Q: The target is an Asp23/Gls24 family envelope stress response protein from a Thermoleophilaceae bacterium.

Target sequence: MPAKPPSRAAAIARLALDAACAFQGVLGGTSGRGARWKTPDRDGAVLGAIAVARADGRFDVELHLIARPVPLHPLGERIRDRIDRDARKAGVSELVGPIHIAFEDIEEKPRSSASAGRAS

Starting nanobody, numbered sequentially along the chain: QVQLQESGGGLVQAGGSLRLSCTTSGLILSDYVISWFRQAPGEEREFVGAISWSHGFTDYADSVKGRFTISRDNAKNTFYLQMNSLKTEDTAVYYCAARNLLIDPAGRVIRYWGQGTQVTVSS

Predicted complex (target, then binder):
């Protein structure tokens, strides 16, 4: 049995997080202490992104990201533009409100935690 | 057990095309971004491009933008790197990698790597 679809808030949060995390300049999302940055859903939460309903039915989106040491303002603008484009392609642009991006940490060159060349 | 396996590498003339494949197993792919990296002899491993699983969002290094395309086949847990208009400077070992979307609060990027496939572009 396929899972029921996520709430609209969770769907928007997931879309935004997925778009941001595809960027080379983004190492990933972060939910902070006690997983405080999240969007609740029926069976859990989308961690690292907050989507909050506005009075007009759109969702304010807040992303909490860890970035590489790149110029952050241009990165943030590229992420916003991409989310707007991808929401239009997905037919949900009417649900996306302002996108706020918090770069919570900046890491130098990441060190791999998994062994290189892992294969069976 | 997590496994990534690249295939499709080989020798190709400049201006030609090649498609690499990366087959994955042991991952819940919706939790990961799949990336392609490459490494020429004596160089550090460099980012080529990435694709998110759930929505198929992509990003590319400037050096390959417009020439390379990443795609996925959901049914086969397989990712592709279509390389067009190849140049001699594209010669490298190409790796696929998977990294988790969420970095929390243990603070480490967790990344799995394939063993690599050689691409050689001759003039």
């Amino acid at each position: 049995m396929p899972a029921k679809p996520p709430s609209r808030a969770a769907a928007i949060a997931r879309l935004a997080l997925d778009a941001a995390c595809a960027f080379q300049g983004v190492l990933g999302g972060t939910s902070g202490r006690g997983a405080r940055w999240k969007t609740p859903d029926r069976d859990g939460a989308v961690l690292g992104a907050i989507a909050v309903a506005r009075a007009d039915g759109r969702f304010d989106v807040e992303l909490h990201l860890i970035a590489r040491p790149v110029p952050l303002h241009p990165l943030g603008e590229r992420i916003r533009d991409r989310i707007d484009r991808d929401a239009r392609k997905a037919g949900v642009s009417e649900l996306v409100g302002p996108i706020h991006i918090a770069f919570e940490d900046i890491e130098e060159k990441p060190r791999s935690s998994a062994s290189a060349g892992r294969a069976s | 057990q997590v496994q990534l396996q690249e295939s499709g590498g080989g020798l190709v003339q400049a201006g030609g095309s090649l498609r690499l494949s990366c087959t994955t197993s042991g991952l819940i792919l919706s939790d990961y971004v799949i990336s392609w990296f490459r490494q020429a002899p004596g160089e550090e491993r460099e980012f080529v491009g990435a694709i998110s699983w759930s929505h198929g969002f992509t990003d590319y290094a400037d050096s390959v933008k417009g020439r390379f395309t990443i795609s996925r086949d959901n049914a086969k847990n397989t990712f592709y790197l279509q390389m067009n208009s190849l140049k001699t400077e594209d010669t490298a070992v190409y790796y696929c990698a998977a990294r988790n979307l969420l970095i929390d609060p243990a603070g480490r990027v967790i990344r799995y790597w394939g063993q690599g496939t050689q691409v050689t572009v001759s003039s």

A: Every structure and outcome here is computed, and none has been tested by experiment.

Q: Would R108L with R111Y make the binder better?

A: Probably not; predicted binding looks unchanged. In the binder's CDR3, Arg108 only grazes target Arg111, and Leu108 packs against it. The binder's own Arg111 sits near the like-charged target Arg68, and tyrosine replaces that with a hydrogen bond. Both changes look sensible, but together they bring no clear gain, so the starting design remains the incumbent.

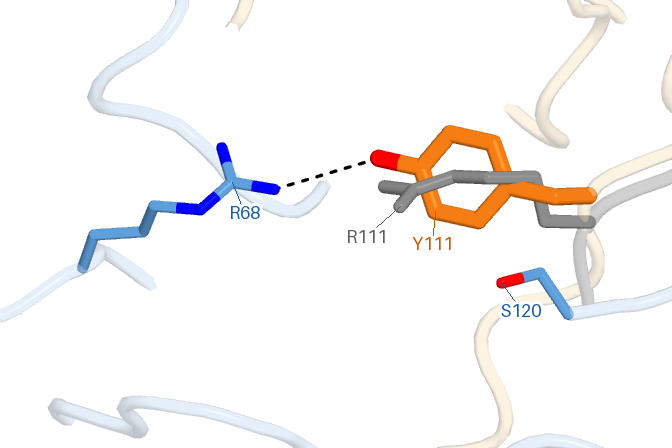
R111Y near target Arg68 and Ser120, with the old side chain gray, the new one orange and target residues blue. Here and below, any dashes link polar atoms that lie close in one sampled model; the text follows the consensus of the predictions, so the two can differ.

Q: How should a design with F57Y and R108M rank against the incumbent?

A: Far below it, with no reliable binding pose predicted. The binder's Phe57, in CDR2, lies against target Asp18, Ala19 and Asp86. An added hydroxyl may be hard to accommodate there, and position 108 makes little contact to begin with, but the two edits cannot be separated.

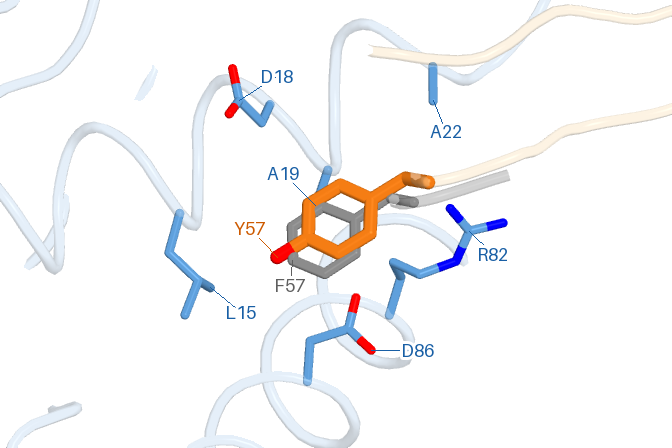
F57Y with target Leu15, Asp18, Ala19, Ala22, Arg82 and Asp86.

Q: Does I103D weaken or strengthen the association?

A: It is predicted to weaken it greatly, leaving the pose uncertain. The binder's Ile103, in CDR3, packs against target Leu27, Gly28 and Ile66 while its backbone hydrogen-bonds to that of Gly29. Aspartate would put a charge on this nonpolar patch, probably at a high cost in lost hydration.

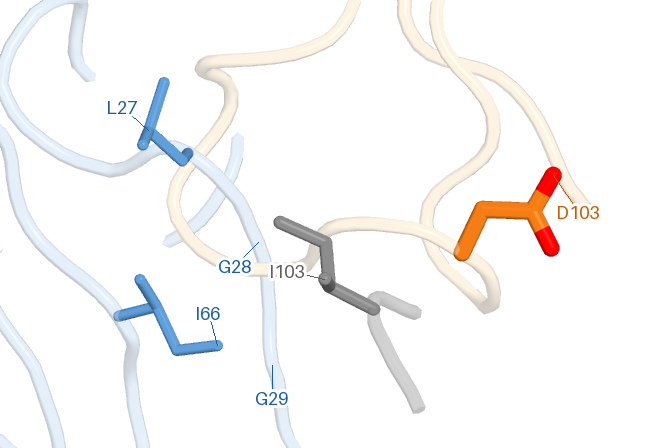
I103D overlaid on the incumbent's pose, with target Leu27, Gly28, Gly29 and Ile66.

Q: Would S52Y strengthen the binder's grip?

A: No, the predicted grip is much weaker, and no convincing pose emerges. The binder's Ser52, in CDR2, just brushes Asp18 and Ala22 on a target helix. Light contact need not mean spare room, and a tyrosine ring is probably too large for the gap.

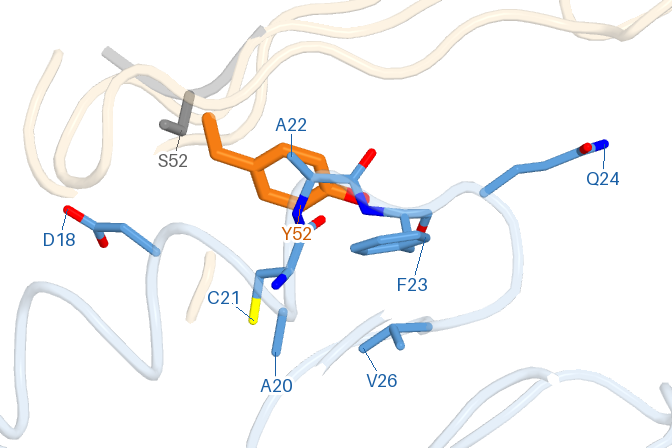
S52Y overlaid on the incumbent's pose, with target Asp18, Cys21, Ala22 and their neighbors.

Q: What do F57L, L101A, R111K and Y112V together do to affinity?

A: They lower predicted affinity sharply, and the binder has no dependable placement. Three edits shrink side chains that pack on the target: Phe57 on its helices, Leu101 on its Cys21 and Tyr112 on its Arg118. Lysine at binder position 111 keeps the positive charge that lay near target Arg68. Lost packing is a plausible cause, though no single edit can be blamed.

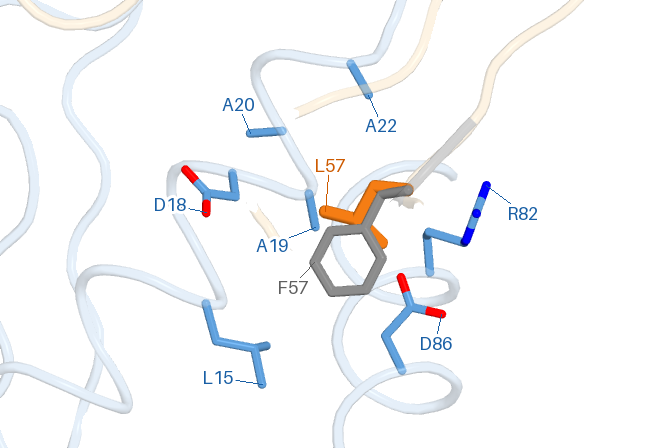
F57L overlaid on the incumbent's pose, with target residues including Asp18, Ala19 and Asp86.

Q: Would L102Y with R111E make the binder better?

A: Probably, yes; predicted binding improves, and this design becomes the incumbent. The binder's Leu102 packs on target Gly29, Thr30 and Leu47, whereas the longer Tyr102 keeps Leu47 and reaches Leu17. Glu111 removes the binder's like charge near target Arg68, but forms no salt bridge and only skims target Ser112. The ring may matter more, since removing that charge with R111Y brought no evident gain, but neither edit is tested alone.

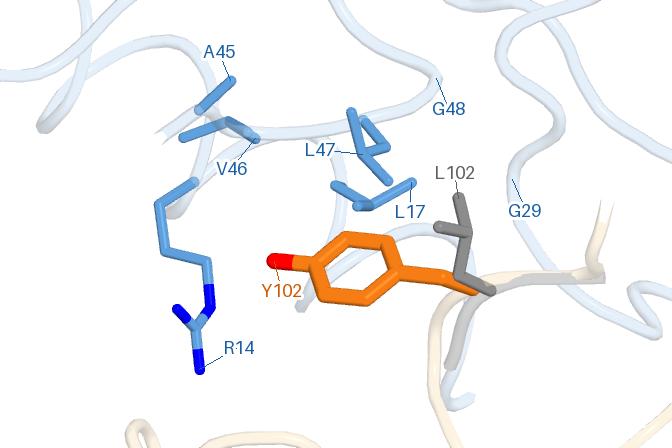
L102Y with target residues including Arg14, Leu17, Gly29 and Leu47.

Q: Where should D59E with I103N rank against the new incumbent?

A: Well below it, as the prediction finds no trustworthy pose. The binder's Asp59, in CDR2, touches target Phe23 and hydrogen-bonds to the backbone of Gln24, a geometry the longer glutamate might spoil. Asparagine at 103 is neutral but still polar against target Leu27 and Ile66. That echoes I103D, although either edit could be responsible.

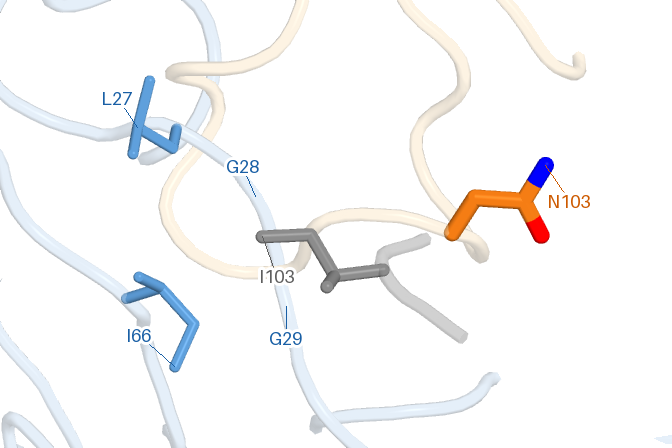
I103N overlaid on the incumbent's pose, with target Leu27, Gly28, Gly29 and Ile66.

Q: Do S30A, H55I, R99M and L101F weaken or strengthen the association?

A: They weaken it greatly in the prediction, and the pose becomes unreliable. The binder's His55 hydrogen-bonds to target Asp18, and its Arg99 to the backbone of target Cys21 and Leu27. Isoleucine and methionine side chains cannot replace those bonds. Phenylalanine at 101 may also crowd target Cys21, while Ser30 bonds to target Arg14 through a backbone interaction that alanine could keep. Their separate effects are unknown.

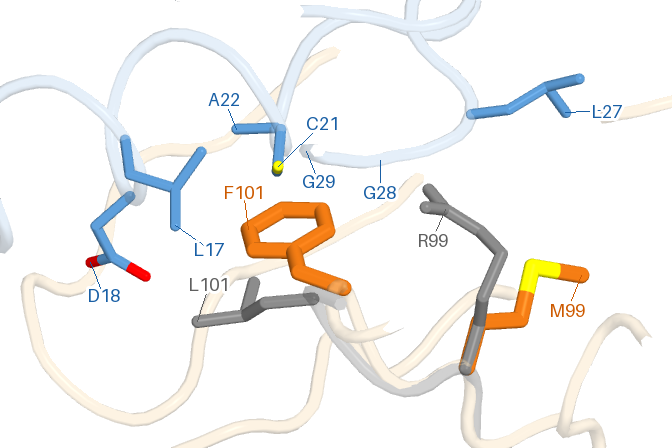
L101F and R99M overlaid on the incumbent's pose, with target residues including Leu17, Cys21, Leu27 and Gly29.

Q: Would V33L, L101K, D104H and V109G strengthen the grip?

A: No, the modelled grip is far weaker, without a credible pose. The binder's Val33 and Leu101 both pack on target Cys21, where these edits add bulk and a charge. Its Val109 rests on target Pro110 and makes backbone hydrogen bonds with target Arg111 and Ser113; glycine would remove the packing and could loosen the loop. Binder Asp104 hardly meets the target. Several of these changes could contribute.

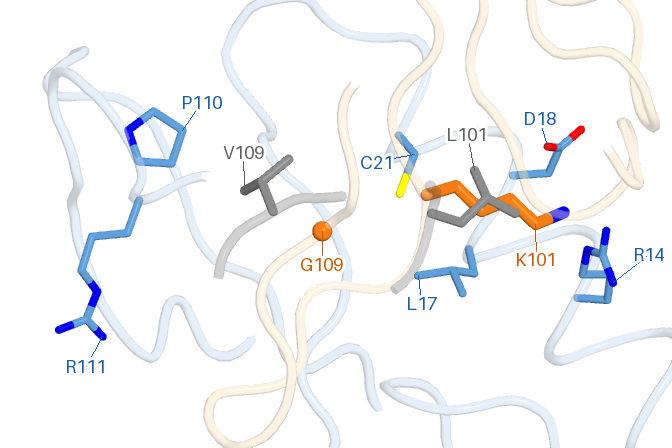
L101K and V109G overlaid on the incumbent's pose, with target residues including Cys21, Pro110 and Arg111.

Q: What does I103V do to affinity?

A: It raises predicted affinity, and the edit is carried forward. The binder's Val103 keeps the packing on target Leu27, Gly28 and Ile66 and the backbone bond to Gly29, giving up only the packing on Gly29. The contacts do not explain the gain. Perhaps being one carbon smaller, while still branched and nonpolar, lets it settle more easily against the target strand.

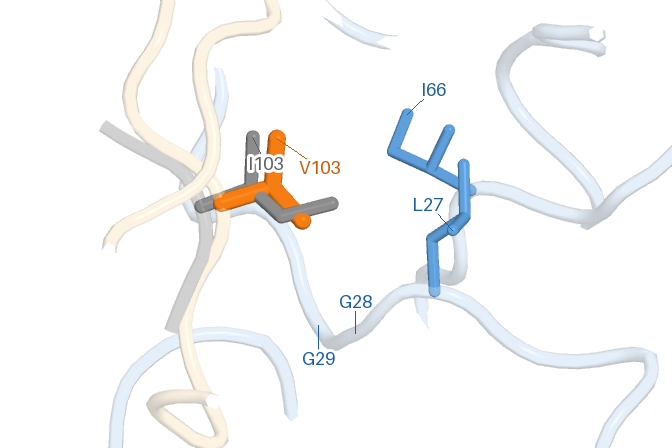
I103V with target Leu27, Gly28, Gly29 and Ile66.

Q: Would S30R, I34L, D59Y and V109Y make the binder better?

A: Probably, yes; the prediction improves, and all four join the incumbent. The binder's Tyr59 leaves target Phe23 and Gln24 to pack on Ala19, Ala22 and Arg82 and hydrogen-bond to Asp86. Its Tyr109 adds packing on target Leu27 and Arg111, keeping Pro110 and the backbone bond to Ser113 but losing the one to Arg111. In CDR1, Arg30 retains the backbone bond to target Arg14 despite their like charges, and position 34 makes no steady contact before or after.

Other binder residues adjust too. Phe57 moves from target Asp18 and Ala19 to Lys89 and Ala90, Phe37 gains target Gln24, and His55 loses target Arg14. The broad tyrosine rings are plausible contributors, but the credit belongs to the set.

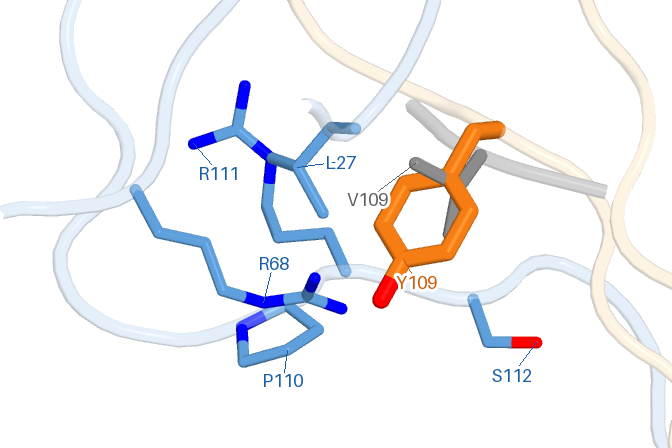
V109Y with target Leu27, Arg68, Pro110, Arg111 and Ser112.

Q: How should L101M rank against that incumbent?

A: About level in predicted binding, so Leu101 stays. The binder's leucine packs on target Leu17 and Cys21; methionine trades Leu17 for Asp18 and keeps both Cys21 and the backbone bond to Gly29. Binder Ser52 also gains a hydrogen bond to target Asp18. A flexible nonpolar side chain of similar size seems to serve equally well.

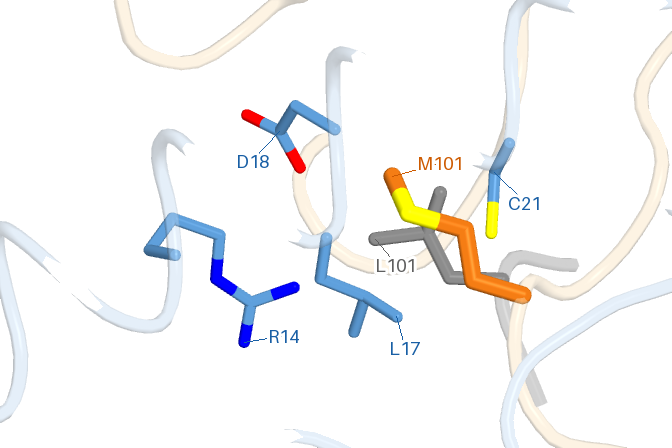
L101M with target Arg14, Leu17, Asp18 and Cys21.

Q: Do V33L, H55G, Y59D and V103I weaken or strengthen the association?

A: They are predicted to weaken it severely, with no settled pose. Glycine removes the binder's His55 ring from target Leu15 and Ala90, and aspartate removes the Tyr59 ring that packs on the helices and bonds to target Asp86. The other edits enlarge binder Val33, which lightly touches target Cys21 and Ala22, and Val103 on the target strand. Lost packing and crowding could both be involved.

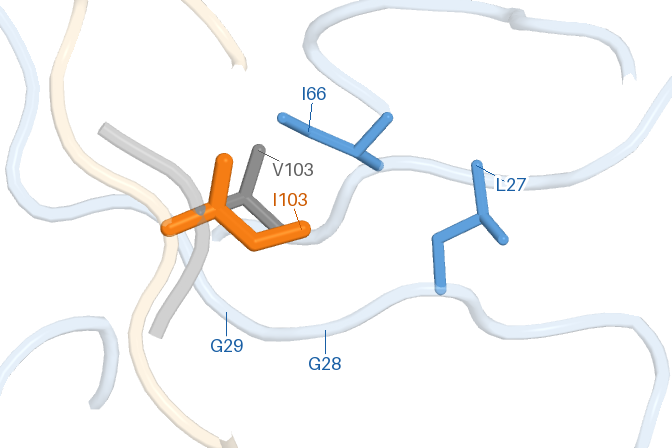
V103I with target Leu27, Gly28, Gly29 and Ile66.

Q: Would L101E strengthen the grip?

A: No, the predicted grip weakens drastically and the pose is left in doubt. The binder's Leu101 covers target Leu17 and Cys21, so glutamate would put a negative charge on nonpolar surface, close to target Asp18. Since methionine is tolerated, the charge is a likelier problem than the shape.

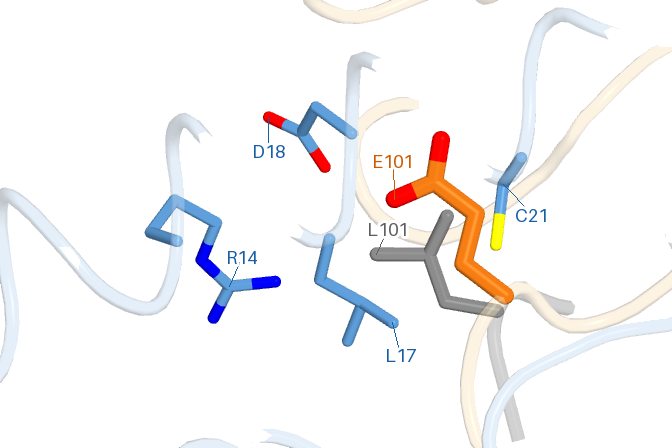
L101E with target Arg14, Leu17, Asp18 and Cys21.

Q: What does V103I alone do to affinity?

A: It lowers predicted affinity by a large margin. The binder's Ile103 still packs on target Leu27, Gly28 and Ile66 and bonds to Gly29, but lacks the backbone hydrogen bond to Thr30 that Val103 makes in the incumbent. Next door, binder Tyr102 loses its packing on target Thr30 and its bond to Ser31, turning to Arg14 and Leu17. The extra carbon may displace the loop, though these shifts only partly explain so large a drop.

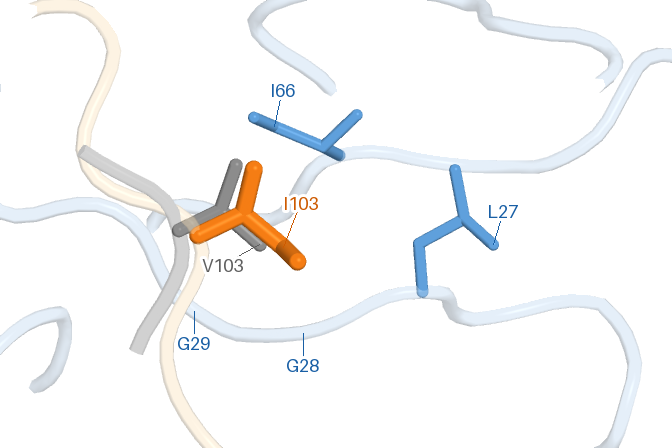
V103I with target Leu27, Gly28, Gly29 and Ile66.

Q: Which design is best overall?

A: The incumbent carrying S30R, I34L, D59Y, L102Y, I103V, V109Y and R111E. It is predicted to bind far better than the starting design, with a confidently modelled interface.

Its sequence: QVQLQESGGGLVQAGGSLRLSCTTSGLILRDYVLSWFRQAPGEEREFVGAISWSHGFTYYADSVKGRFTISRDNAKNTFYLQMNSLKTEDTAVYYCAARNLYVDPAGRYIEYWGQGTQVTVSS

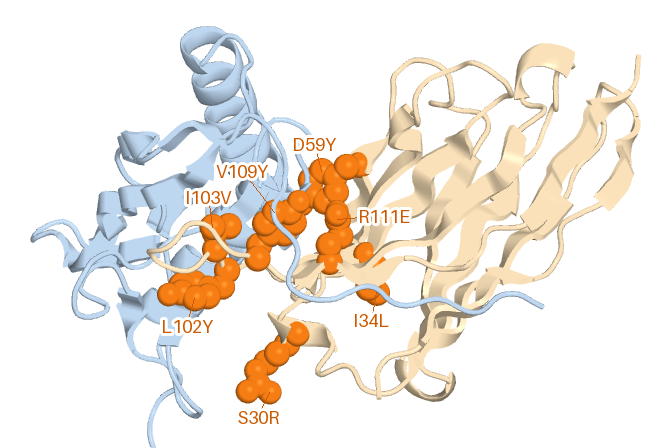
The whole final complex, with the target pale blue, the binder pale orange and side chains that differ from the start as orange spheres.

Q: What does this target want from a binder?

A: The predictions favor a CDR3 that hydrogen-bonds to the target's backbone around Gly29, with nonpolar side chains alongside. The evidence is clearest for leucine or methionine at binder position 101, over target Cys21, and valine rather than isoleucine at 103, against target Leu27 and Ile66. Binder Arg99 adds bonds to the backbone of target Cys21, Val26 and Leu27.

The favored design also has tyrosines at binder positions 59, on the target helices, 102, by target Thr30 and Leu47, and 109, by target Pro110, though each arrives with other edits. In CDR2 it keeps the rings of His55 and Phe57 against the helices, and the small Ser52 and Ser54 beside target Asp18.

The predictions argue against acidic side chains at binder positions 101 and 103, a bulky ring at 52, and even one carbon more than valine at 103.